# Fitting a nanobody to the helical face of a DUF2203 protein

The surface covered by this nanobody was a mostly helical patch on a DUF2203 domain-containing protein from Actinomycetes, rich in alanine, leucine and phenylalanine, with a few polar and charged residues among them.

Target sequence: MGLFTLPEARHELDRLRPVLAEIVALRADAAELSAALATGESTGLGGLPEFKAAQARLDDLMSTVQATGAELKGFAPLLVDFPSELDGVPVLLCWLEGDTGLDWYHRADLGFAGRRRLP

Starting nanobody: QVKLEESGGGSVQTGGSLRLTCAASGRTSSLAEMGWFRQAPGKEREFVSGISLKDGSTGYADSVKGRFTISRDNAKNTVDLQMNSLKPEDTAIYYCAAPRYWFGVIFEETFHYWGQGTQVTVSS

Numbering is sequential along each chain and follows no antibody scheme. All structures and effects came from computation, with nothing measured at the bench.

The nanobody met the target through CDR3, which covered helical residues between R27 and M62 along with the target's loop residue F75. Each trial modified the current lead, initially the starting design, and was compared with it.

## CDR3 across the helices and at target D59

Trial 1 made the changes F107→Y and T110→Y. Binder F107 had rested against target S34, L37, A38, L48 and F51, while T110 grazed S34, F51 and Q55. Computed binding went down sharply. No reliable pose emerged, so crowding by the tyrosines near target F51 was only a guess.

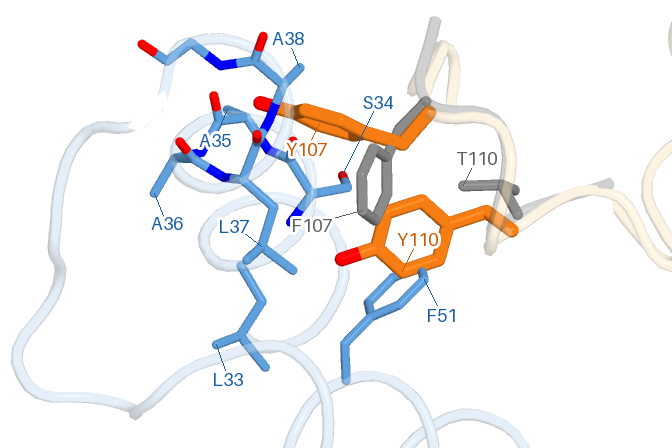
F107→Y and T110→Y overlaid on the earlier pose near target S34, L37 and F51, with old side chains gray, new ones orange and target residues blue. Only one of the repeated predictions is pictured each time, with dashes for its possible hydrogen bonds; only those that persist from model to model count as bonds in the text.

Trial 2 paired F103→L with T110→A at the lightly touching threonine. Binder F103 had been nestled among target R27, A30, A31, F51, L58 and F75. The variant was predicted to bind far worse and could not be placed with confidence. Leucine may have filled that broad site less well than a ring, though the alanine could also have contributed.

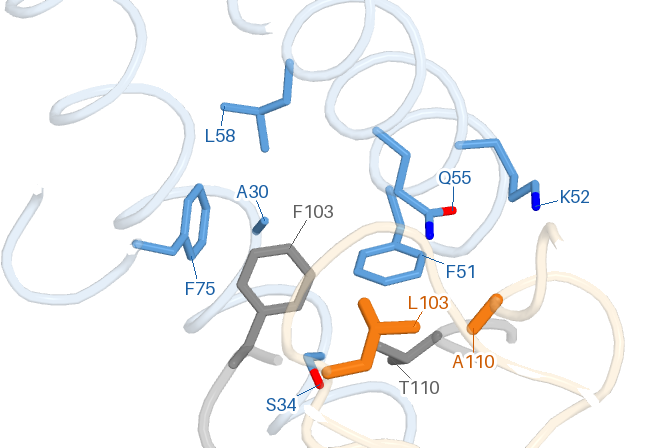
F103→L and T110→A beside target A30, F51, L58 and F75.

Trial 3 combined M34→V, at a CDR1 position with no persistent target contact, and R100→K, where the arginine had leaned on target D59 and formed a salt bridge with it. The pair was predicted to stabilize the complex, and this became the current lead. K100 kept the salt bridge without the packing, suggesting that the charge was what counted there. The contacts did not explain the gain.

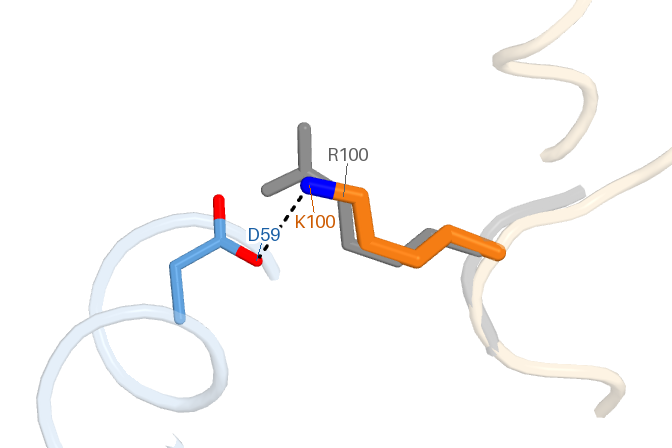
R100→K next to target D59.

## The CDR3 aromatics and their neighbours

Trial 4 introduced K100→Y, Y101→P, F103→D and F107→I. Besides the salt-bridging lysine and both packed phenylalanines, it replaced Y101, which had lain against target L58, D59, M62 and F75 and hydrogen-bonded to D59's side chain and backbone. Computed binding fell steeply, leaving the pose uncertain. Burying aspartate in a greasy site and constraining the loop with proline were both plausible costs.

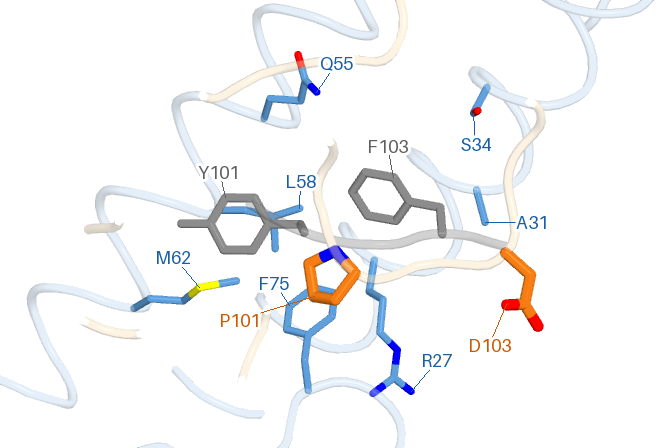
Y101→P and F103→D among target R27, L58, M62 and F75.

Trial 5 tried T110→G and H112→D. The threonine had only brushed target S34, F51 and Q55, and the histidine had no regular partner. The changes were predicted to destabilize the complex greatly, and no dependable pose was found. Such sparse contacts could not account for this, so an altered loop shape was one possibility.

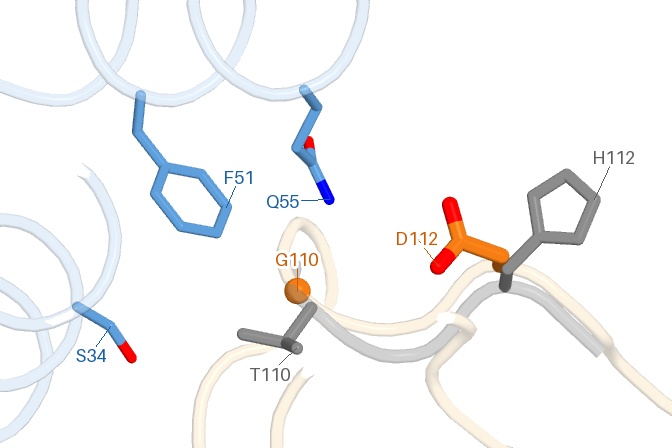
T110→G and H112→D near target S34, F51 and Q55.

In trial 6 the changes were K100→H, F103→M, V105→A and I106→N. Binder K100 had paired with target D59, F103 had filled its hydrophobic site, V105 had sat on A35, and I106 had skimmed A38. This design was predicted to bind much worse, and its placement was unresolved. A mostly neutral histidine and reduced nonpolar bulk probably weakened several contacts together.

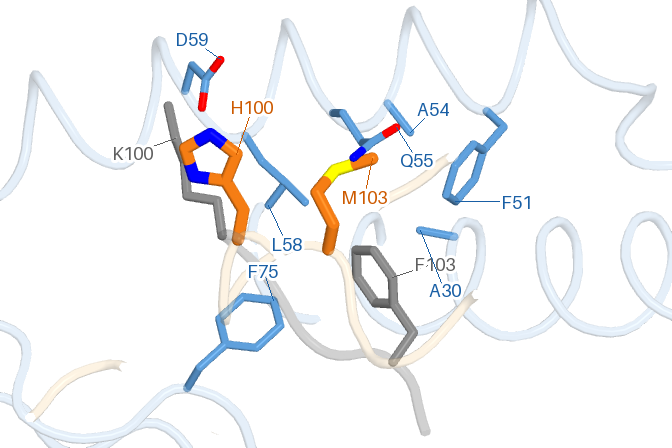
F103→M and K100→H overlaid on the earlier pose, with target F51, L58, D59 and F75.

Trial 7 brought K100→Q, Y101→L, V105→L and F107→Y, replacing both partners of target D59, the valine on A35 and the ring beside L37. Computed binding went far down, with no trustworthy geometry to inspect. Glutamine cannot form a salt bridge and leucine has no hydroxyl, so a lost hold on D59 was a likely contributor.

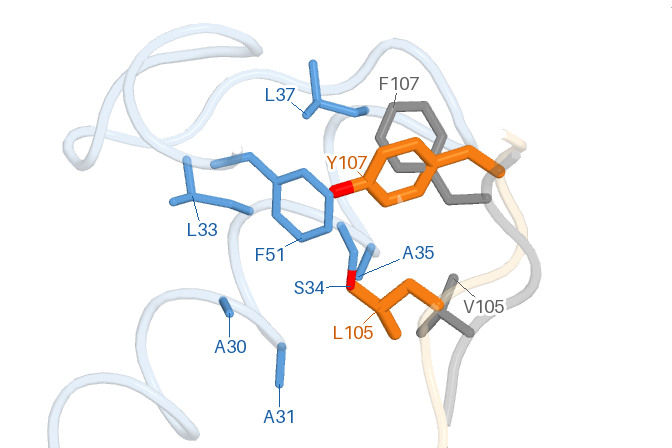
F107→Y and V105→L superimposed on the earlier pose near target S34, A35, L37 and F51.

Trial 8 comprised K54→R, Y101→N, F107→M and E109→S. Binder K54 in CDR2 had just reached target A76, Y101 and F107 had held their packing sites, and E109 had lain against L48 and F51. The set was predicted to destabilize the complex severely. The new contacts were uncertain, but removing two aromatic rings may have left too little nonpolar surface.

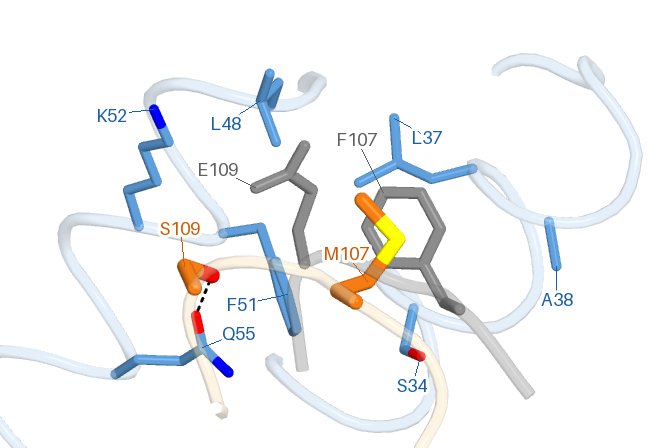
F107→M and E109→S beside target L37, A38, L48 and F51.

## Around target F51 and Q55

Trial 9 joined F107→I with T110→G. The phenylalanine had covered target S34, L37, A38, L48 and F51, with the threonine at the fringe of S34, F51 and Q55. Computed binding went up, making this the current lead. I107 kept the ring's partners except L48, and G110 lightly touched F51 and Q55. Each change had appeared in a losing combination, so context seemed important, and the smaller pair perhaps settled more comfortably around F51.

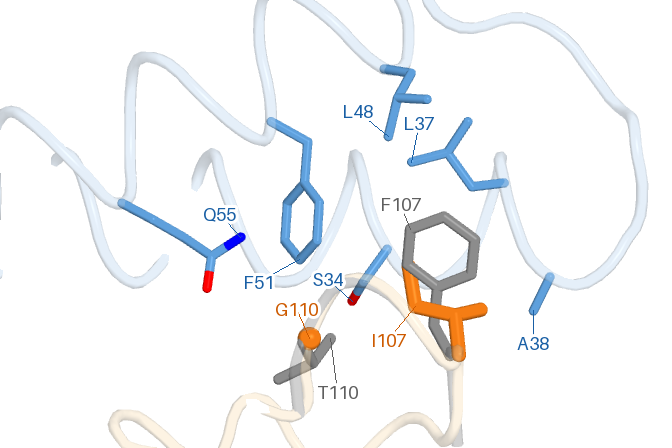
F107→I and T110→G with target S34, L37, A38, L48, F51 and Q55.

Trial 10 applied Y101→K, F103→I, I107→N and E109→Y. The first three positions had supplied most of the packing, while E109 had touched target L48 and F51 and made a backbone hydrogen bond to Q55. The result was predicted to bind far worse and had no well-defined pose. Lysine and asparagine were probably poor matches for the largely nonpolar surface.

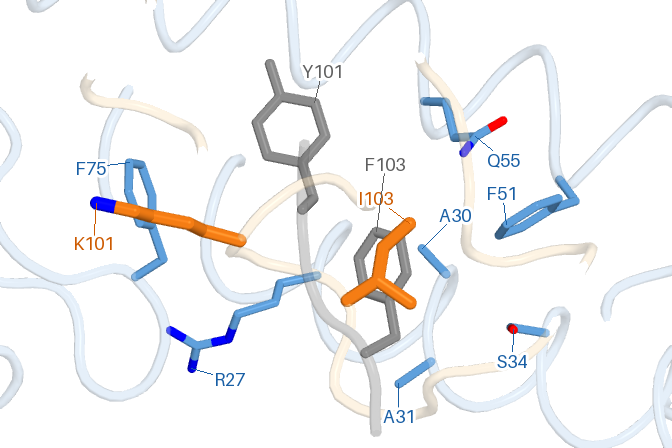
F103→I and Y101→K near target R27, A30, A31, F51 and F75.

Trial 11 made F103→R and G110→N, replacing the ring that spanned target A30, F51, L58 and F75 and the glycine near Q55. Computed binding dropped heavily. R103 found no lasting contact, and N110 only grazed S34, F51 and Q55. Binder W102 now packed against target R27, L58 and F75, but Y101 lost L58 and its bond to the D59 backbone, and I107 lost F51. The site apparently rejected the charge, rearranging the loop.

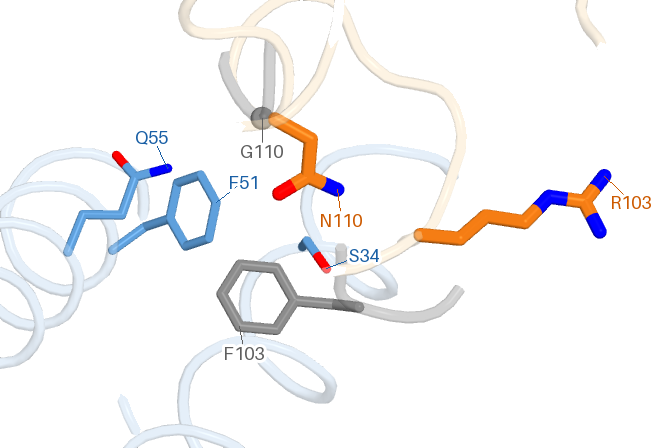
F103→R and G110→N near target S34, F51 and Q55, with the old binder overlaid on the new pose.

## The interface rim and the target L37 patch

Trial 12 combined E33→L, P99→L, W102→F and H112→D. Of these binder residues, W102 had brushed target F75 and the others had no consistent contact. The variant was predicted to bind better and became the current lead.

F102 still brushed F75, and D112 just reached target Q55. Meanwhile Y101 lost its bond to the D59 backbone, V105 a contact with S34, and E109 its backbone bond to Q55. The contacts therefore did not explain the gain, which might have arisen from how the nanobody supported its own loop.

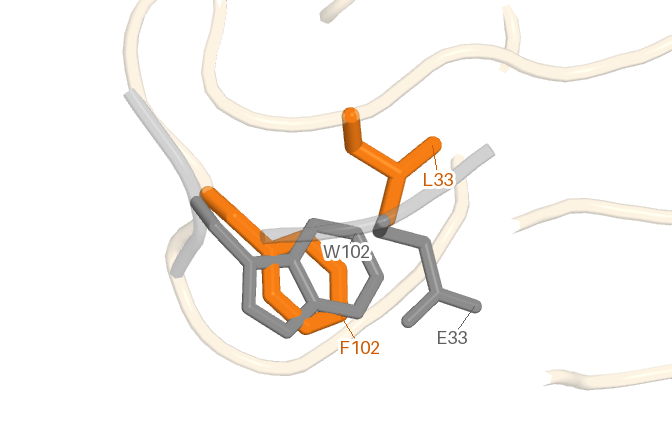
W102→F and E33→L, with no target residue near enough to be drawn.

Trial 13 restored two starting residues through I107→F and G110→T. The isoleucine had packed against target S34, L37, A38 and F51, and the glycine had skimmed F51 and Q55. The reversal was predicted to destabilize the complex strongly. F107 held only L37 and A38, T110 pressed on F51, and V105 regained S34. Threonine may have kept the ring away from F51, consistent with trial 9, though neither trial separated the two positions.

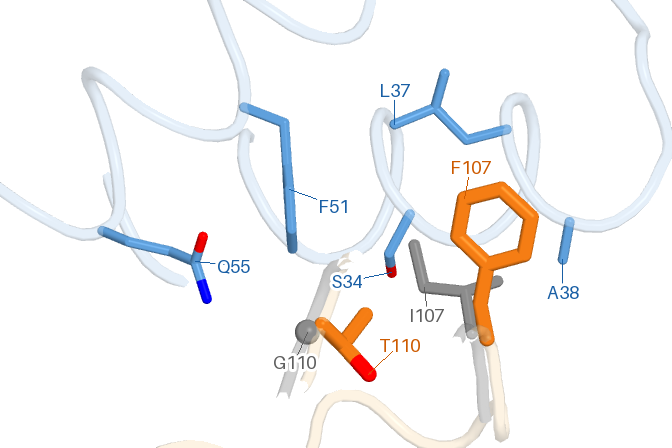
I107→F and G110→T beside target S34, L37, A38, F51 and Q55.

## From target F75 to L48

Trial 14 introduced Y101→W, F103→D, V105→N and I107→M. The old rings had shared target L58 and F75, while the valine and isoleucine had covered A35 and its helical neighbours. Computed binding went down by a wide margin, and the pose was unreliable. Polar groups facing nonpolar surface were a likely cause, so tryptophan could not be judged alone.

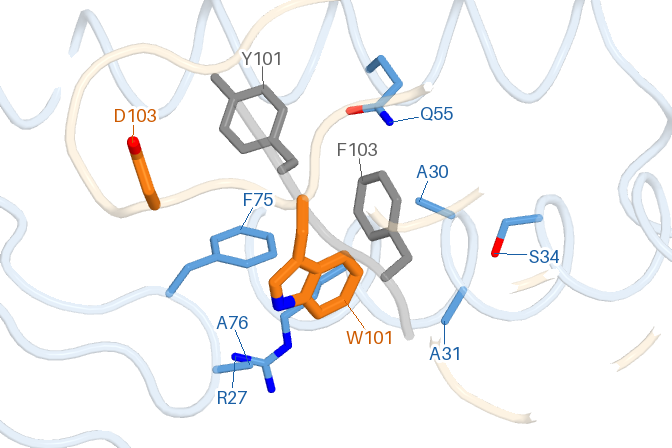
Y101→W and F103→D among target R27, A30, A31 and F75.

Trial 15 made Y101→G and F103→M, replacing the tyrosine bonded to target D59 and the phenylalanine against A30, A31 and F51. This nanobody was predicted to bind much worse, with no convincing placement. Glycine offers no side chain and methionine no flat face, which probably left target L58 and F75 poorly covered.

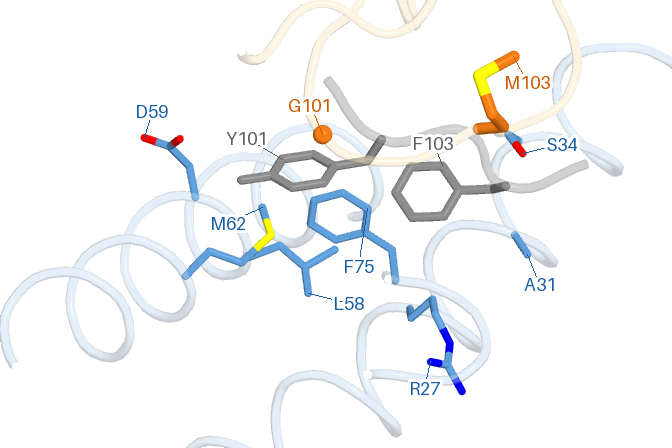
F103→M and Y101→G near target L58, D59, M62 and F75.

Trial 16 tested F102→W and E109→R. Binder F102 had grazed target F75, and E109 had rested on L48 with a backbone hydrogen bond to K52. Computed binding went down, and the current lead stayed. Both new residues kept those contacts, while V105 shifted from target A35 to S34 and A38. That shift, or repulsion between arginine and K52, may have been responsible.

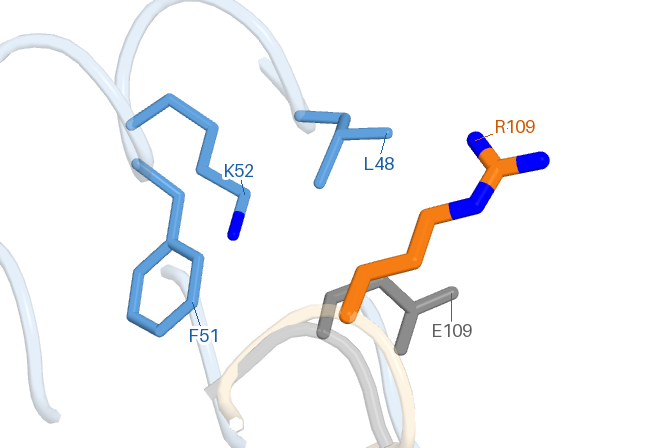
E109→R beside target L48, F51 and K52.

## The whole interface

The best design came from trial 12 and was predicted to bind far better than the start, with a confidently modelled interface. It carried E33→L, M34→V, P99→L, R100→K, W102→F, F107→I, T110→G and H112→D.

Final nanobody: QVKLEESGGGSVQTGGSLRLTCAASGRTSSLALVGWFRQAPGKEREFVSGISLKDGSTGYADSVKGRFTISRDNAKNTVDLQMNSLKPEDTAIYYCAALKYFFGVIIEEGFDYWGQGTQVTVSS

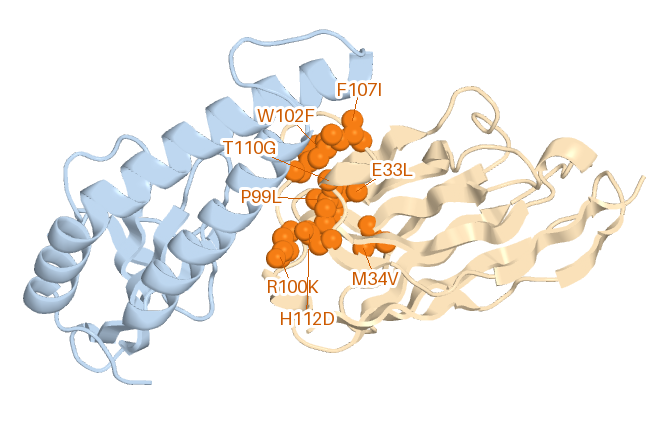
The final complex, with the target pale blue, the binder pale orange and side chains that differ from the start as orange spheres.

The predictions favored an aromatic core in CDR3: Y101 covering target L58, M62 and F75 while hydrogen-bonding to D59, and F103 filling the site lined by A30, A31, F51 and L58. Every variant lacking either ring fared far worse, although each also carried other changes.

Around that core, they favored a positive residue at binder position 100 for target D59, valine at 105 over A35, and isoleucine at 107 together with glycine at 110 near L37 and F51. Glutamate remained at 109, beside target L48 and K52. They argued against charged or polar replacements at 103, 105 and 107, extra bulk at 107 and 110 together, and replacing several of the main contact residues at once.